# Antibody design against a molybdopterin converting factor subunit

The target was the small subunit of molybdopterin converting factor from Actinomycetes.

Target, whose residues carry no prefix: MAVVTVRYWAGAKRAAGVDHEMLAADTVGRLRAVLAERPALLQLSVVASFLVDGQRAHDTTALGDGAEVDVLPPFAGG

Starting antibody Fv, numbered sequentially along its heavy (H:) and light (L:) chains: VH: EVQLVQSGAEVKKPGSSVKVSCKASGGSSLDIPVSWVRQAPGQGLEWMGVILILFDIKNYAQKFQGRVTITADESTSTAYMELSSLRSEDTAVYYCAREFLDLDEGKTEIYWGQGTLVTVSS VL: NFMLTQPHSVSESPGKTVTISCTRSSGSIGFNVVQWYQQRPGSAPTTVIYDDDKRQSGVPDRFSGSIDSSSNSASLTISGLKTEDEADYYCQSSDYFILYAVFGGGTKLTVL

All structures and outcomes here were computed rather than measured, and real binding may differ.

## Around Phe75 and Arg56

In trial 1, with L:Tyr100 swapped to Trp, the predicted affinity stayed where it was. This CDR-L3 tyrosine only grazed Phe75 in the target's C-terminal tail, and the larger ring made no more of the contact. Heavy-chain contacts shifted around Phe75 and Gly78, but the starting design remained the running best.

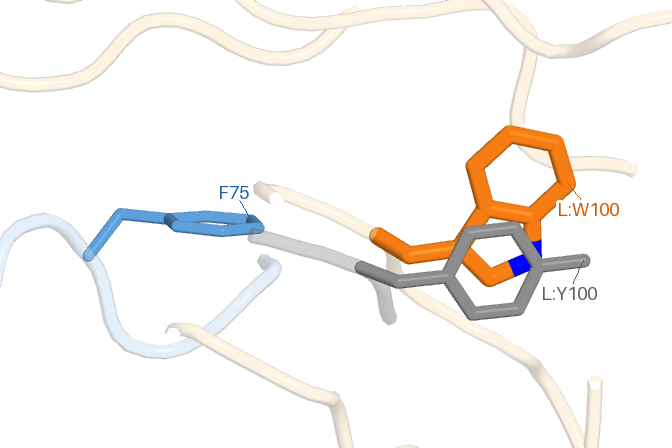
L:Tyr100 to Trp beside Phe75, with the old side chain in gray, the new one in orange and the target in blue. Dashes in these pictures mark polar contacts in a single prediction; the description keeps to bonds found in a majority of the models.

Engineered into the running best in trial 2, H:Val50 to Ile preserved predicted binding. Both branched hydrophobic side chains rested against Phe75 from CDR-H2, so the extra carbon apparently fitted without adding much. The swap was not kept.

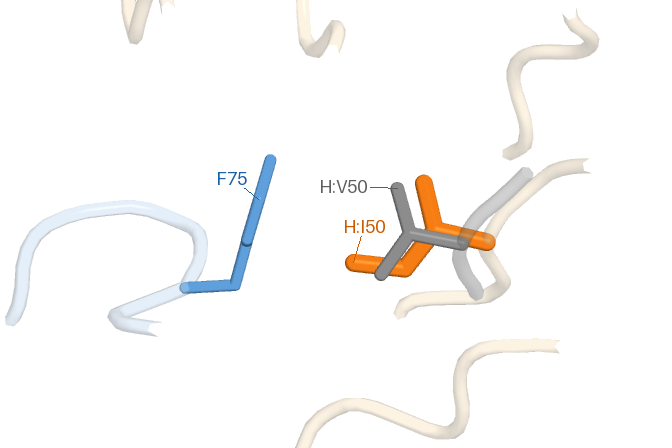
H:Val50 to Ile, shown with Phe75.

When H:Leu54 to Arg was introduced in trial 3, the predicted verdict for binding was impairment. The CDR-H2 leucine had lain against Arg56 and hydrogen-bonded to it through the backbone. Repulsion between two arginines was a plausible cause, but the variant could not be placed reliably on the target, leaving no contacts to check. Leucine stayed.

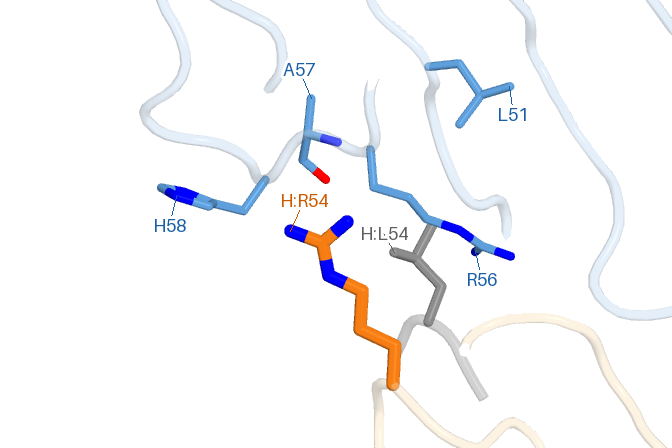
H:Leu54 to Arg, shown with Leu51, Arg56, Ala57 and His58.

## The light chain and the target's helices

With L:Gly30 to Ser in trial 4, the modelled affinity held steady. This CDR-L1 position hydrogen-bonded to Arg14 through its backbone, which serine could do as well as glycine. L:Tyr96 picked up a contact with Val47, but the running best was unchanged.

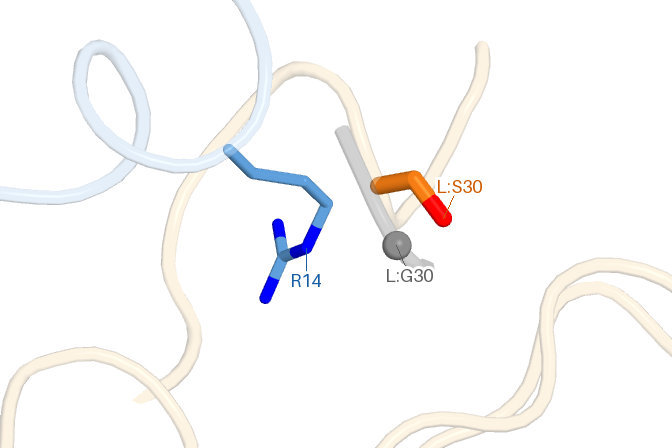
L:Gly30 to Ser next to Arg14.

Built into CDR-L3 in trial 5, L:Phe97 to His maintained predicted binding. Phenylalanine had leaned on Gln43, whereas the smaller, more polar histidine merely brushed Val47. The Gln43 contact therefore seemed dispensable in this design, though the swap was not adopted.

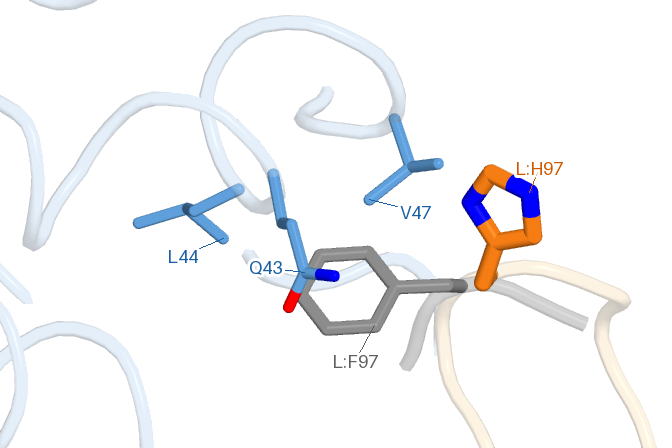
L:Phe97 to His, shown with Gln43, Leu44 and Val47.

When trial 6 combined H:Leu52 to Asn with L:Val33 to Tyr, the computed verdict was no change. In CDR-H2, asparagine replaced a nonpolar contact on Pro74 with a hydrogen bond to that residue's backbone. In CDR-L1, tyrosine kept valine's contact with Ala10, gave up Ala76 and reached Gly11 and Arg14. The swaps could each have been neutral or could have cancelled, and the pair was set aside.

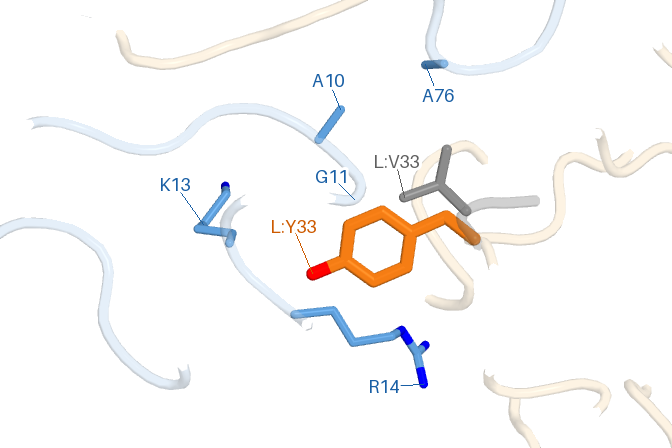
L:Val33 to Tyr, shown with Ala10, Gly11, Lys13, Arg14 and Ala76.

With L:Gly30 to Asp in trial 7, the expected affinity remained about level. Aspartate retained the backbone hydrogen bond to Arg14, settled against that residue and formed a salt bridge with it. Elsewhere, H:Leu54 lost its hydrogen bond to Arg56. Charged groups must shed water to pair, which may explain why the new bridge brought no net gain. Glycine was retained.

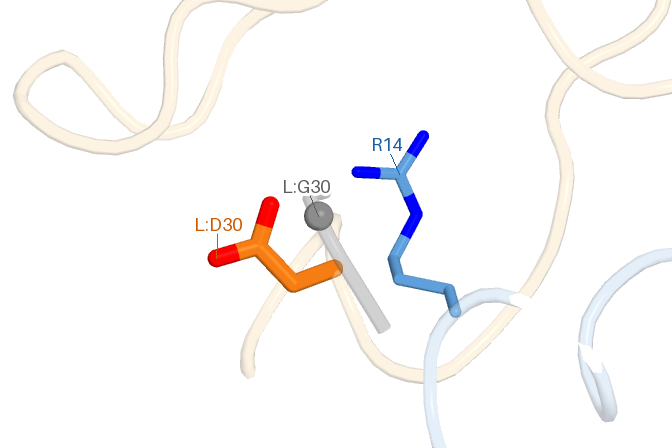
L:Gly30 to Asp next to Arg14.

## Pro74, Phe75 and Lys13

Engineered together into the running best in trial 8, H:Leu52 to Asn and H:Lys107 to Glu tightened predicted binding. Asparagine again traded packing on Pro74 for a hydrogen bond to its backbone. In CDR-H3, lysine had scarcely reached Trp9, while glutamate formed a salt bridge with Lys13, a sensible pairing with this basic helix. H:Phe55 also spread onto Phe50, Leu51 and Leu72.

The neutral result of trial 6 suggested a role for the charge reversal, but neither swap was tested alone, so the credit belonged to the pair. Both entered the running best.

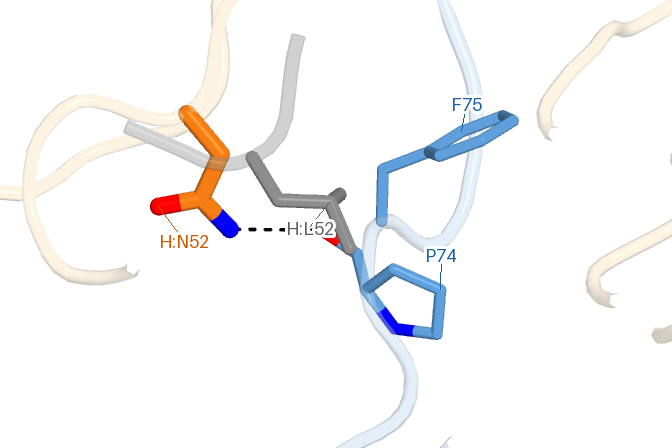
H:Leu52 to Asn, shown with Pro74 and Phe75.

When L:Ser94 to Val was introduced in trial 9, the prediction was for no change in binding. Serine in CDR-L3 already sat against Phe75, and the more hydrophobic valine did the same. H:Trp47 joined in on that ring while H:Phe55 let go of Phe50 and Leu51. Serine stayed.

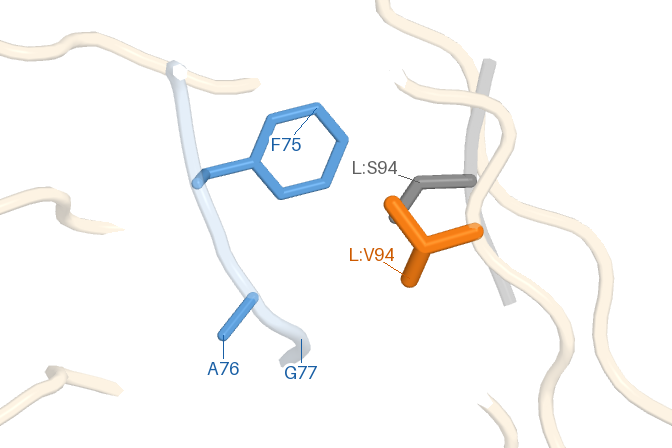
L:Ser94 to Val, shown with Phe75, Ala76 and Gly77.

## The stretch from Gln43 to Arg56

With H:Leu54 to Gly in trial 10, the predicted affinity stayed about where it was. Removing the side chain ended its packing against Arg56, yet the backbone hydrogen bond survived. This suggested that the leucine side chain itself contributed little. The swap was not carried forward.

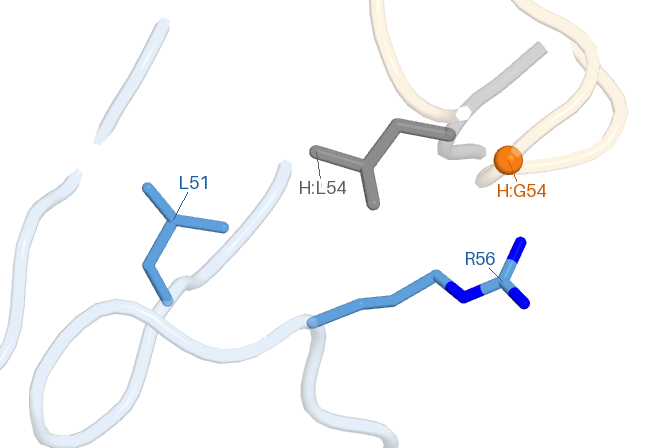
H:Leu54 to Gly, shown with Leu51 and Arg56.

Placed in the running best in trial 11, L:Phe97 to Trp preserved modelled binding. By now phenylalanine covered Gln43, Val46 and Val47, and tryptophan held Gln43 and Val46 but not Val47. A larger ring evidently offered no advantage on this helix, and phenylalanine remained.

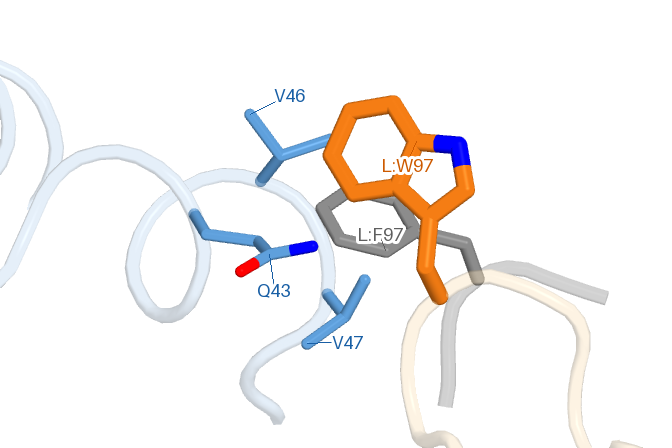
L:Phe97 to Trp, shown with Gln43, Val46 and Val47.

When trial 12 introduced H:Phe55 to Val and L:Leu99 to Asp, the computed verdict was weaker binding. The CDR-H2 phenylalanine had spanned Ser49, Phe50, Leu51, Arg56 and Leu72, of which valine reached only Ser49. In CDR-L3, leucine had touched Pro74 and Phe75, and aspartate kept only Pro74. Either the lost ring or a charge beside the nonpolar tail could have been responsible. Both swaps were dropped.

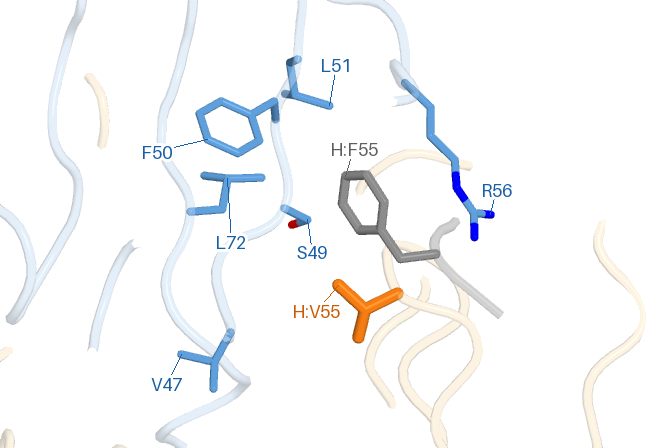
H:Phe55 to Val, shown with Val47, Ser49, Phe50, Leu51, Arg56 and Leu72.

## CDR-H1, CDR-H2 and CDR-L1

With H:Pro33 to Asp in trial 13, the predicted affinity rose. This CDR-H1 position lay against Phe75 before and after, so its own contacts did not explain the gain. Elsewhere, framework H:Glu74 recovered a salt bridge with Arg56 seen in the starting design, H:Leu103 reached Leu51, and L:Gln35 hydrogen-bonded to the Gly77 backbone, while H:Ser35 and H:Phe55 lost some packing. Replacing the rigid proline may have let the loops settle differently. The swap joined the running best.

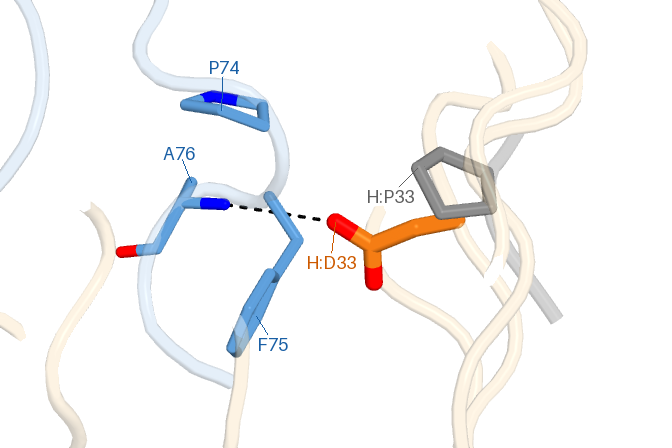
H:Pro33 to Asp, shown with Pro74, Phe75 and Ala76.

Engineered into that design in trial 14, H:Leu54 to Trp loosened predicted binding. Tryptophan kept leucine's interactions with Arg56 and added a contact with Leu51. However, H:Asn52 lost its hydrogen bond to Pro74, L:Gln35 lost its bond to Gly77, and L:Gln92 switched from Gly77 to Gly78. Since glycine had been tolerated and arginine had not, excess bulk here plausibly disturbed the wider fit. Leucine was retained.

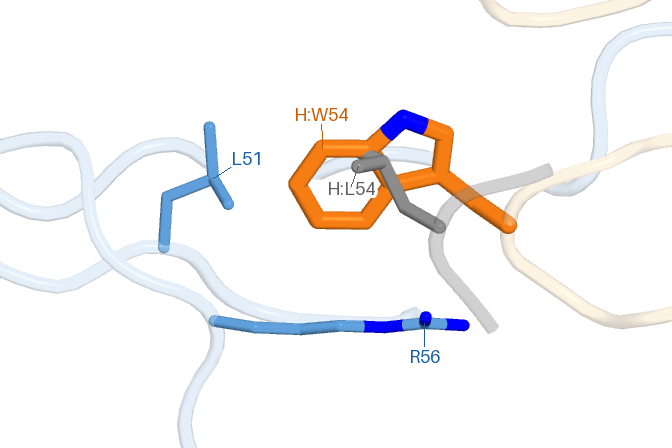
H:Leu54 to Trp, shown with Leu51 and Arg56.

When H:Val50 to Ile was introduced again in trial 15, the predicted verdict was no change. Isoleucine met Phe75 just as valine had, and no other contacts changed. The intervening swaps had apparently created no need for a larger side chain, and valine stayed.

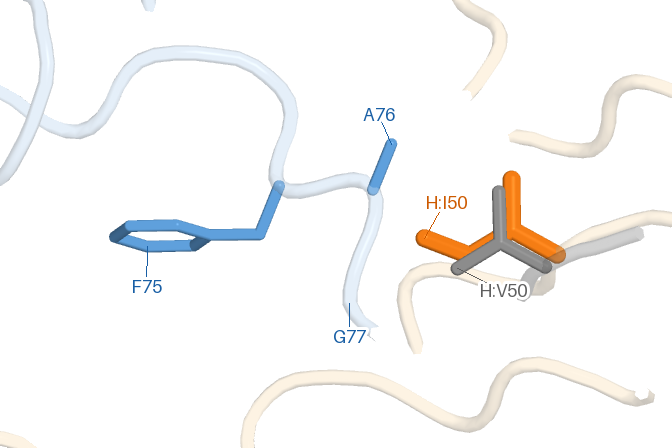
H:Val50 to Ile, shown with Phe75, Ala76 and Gly77.

With H:Phe55 to Tyr and L:Phe31 to Tyr in trial 16, the computed affinity fell. H:Tyr55 stayed on Ser49 and gained a hydrogen bond to the Phe50 backbone, but left Arg56. In CDR-L1, L:Phe31 had skimmed Gly11, Arg14 and Gln43, and tyrosine skimmed only Arg14. Packing was also lost between H:Glu99 and Ala76 and between L:Leu99 and Phe75. The added hydroxyls may have shifted the hold on the tail, though neither swap could be blamed alone. The pair was discarded.

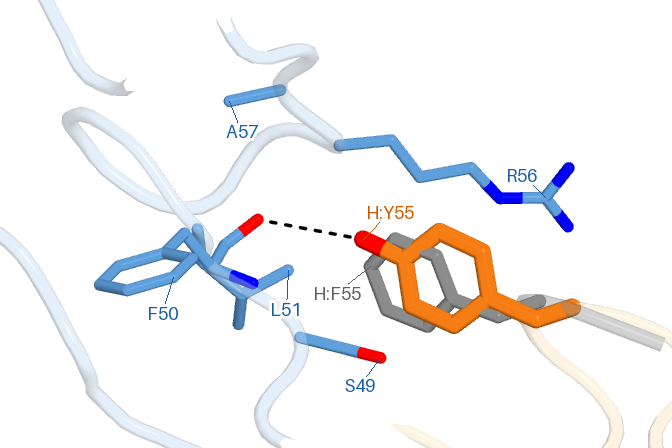
H:Phe55 to Tyr, shown with Ser49, Phe50, Leu51, Arg56 and Ala57.

## CDR-H3 and CDR-L3

Built into the running best in trial 17, H:Gly106 to Tyr strengthened predicted binding. Glycine in CDR-H3 had made only glancing contact with Arg7 and Trp9. Tyrosine lay against Arg7, Trp9 and Asp19 and hydrogen-bonded to the backbones of Tyr8 and Asp19. Its flat ring and polar hydroxyl probably suited a strand that offered both broad side chains and accessible backbone groups. The swap was carried forward.

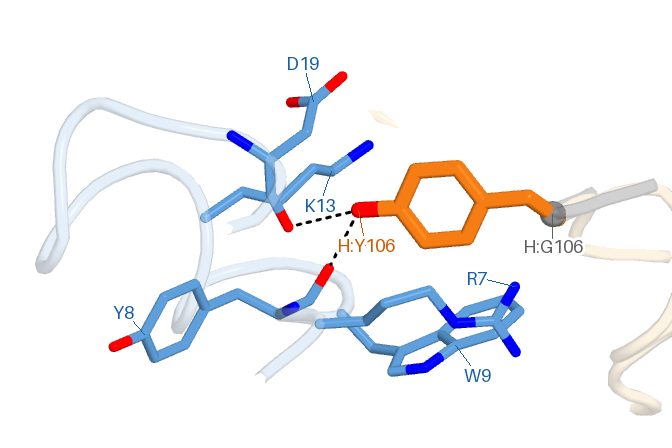
H:Gly106 to Tyr, shown with Arg7, Tyr8, Trp9, Lys13 and Asp19.

When L:Phe97 to Leu was introduced in trial 18, the modelled verdict was no change. Leucine held on to Gln43 and Val47 while losing Val46. Together with the histidine and tryptophan results, this pointed to a permissive position. The swap was not kept.

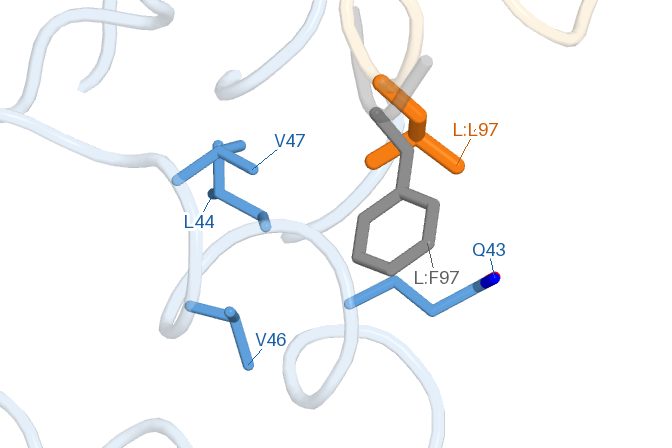
L:Phe97 to Leu, shown with Gln43, Leu44, Val46 and Val47.

## The interface as a whole

The best design overall came from trial 17 and carried H:Pro33 to Asp, H:Leu52 to Asn, H:Gly106 to Tyr and H:Lys107 to Glu, with the light chain unchanged. It was predicted to bind far better than the starting design, and its interface was modelled with confidence.

Final design: VH: EVQLVQSGAEVKKPGSSVKVSCKASGGSSLDIDVSWVRQAPGQGLEWMGVINILFDIKNYAQKFQGRVTITADESTSTAYMELSSLRSEDTAVYYCAREFLDLDEYETEIYWGQGTLVTVSS VL: NFMLTQPHSVSESPGKTVTISCTRSSGSIGFNVVQWYQQRPGSAPTTVIYDDDKRQSGVPDRFSGSIDSSSNSASLTISGLKTEDEADYYCQSSDYFILYAVFGGGTKLTVL

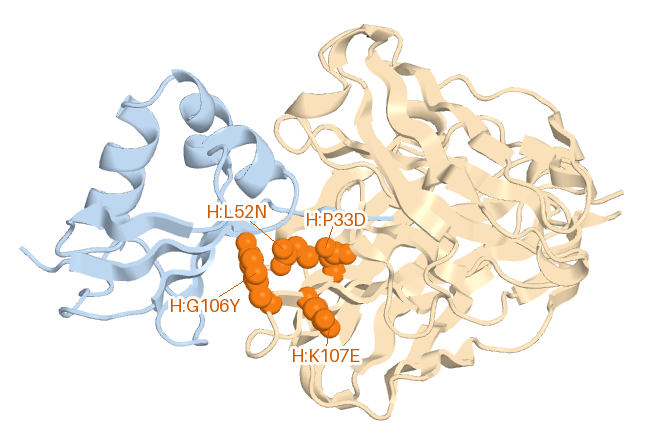
The whole final complex, with the target in pale blue, the binder in pale orange and the side chains that differ from the start as orange spheres.

The predictions favored a binder that held the target's tail between its chains. H:Asp33, H:Val50, L:Ser94 and L:Leu99 surrounded Phe75 with small or aliphatic side chains, while polar H:Asn52 and H:Glu99 hydrogen-bonded to the backbone at Pro74 and Ala76. Around Trp9, they favored tyrosine at H:106, the clearest case of a gain matched by new direct contacts, alongside hydrophobic H:Leu101 and H:Leu103.

Acidic residues met the target's basic ones: L:Asp51 paired with Lys13, L:Asp52 with Arg14 and H:Glu74 with Arg56. Glutamate at H:107 was favored together with asparagine at H:52, although its salt bridge was not among the final contacts.

The predictions argued against arginine or tryptophan at H:54, where leucine or glycine sufficed for the backbone hydrogen bond. They also supported keeping H:Phe55, L:Leu99 and L:Phe31, though only on the evidence of paired swaps. Extra bulk at H:50, L:94, L:97 or L:100 and an extra salt bridge from L:30 were tolerated but brought no expected gain in affinity.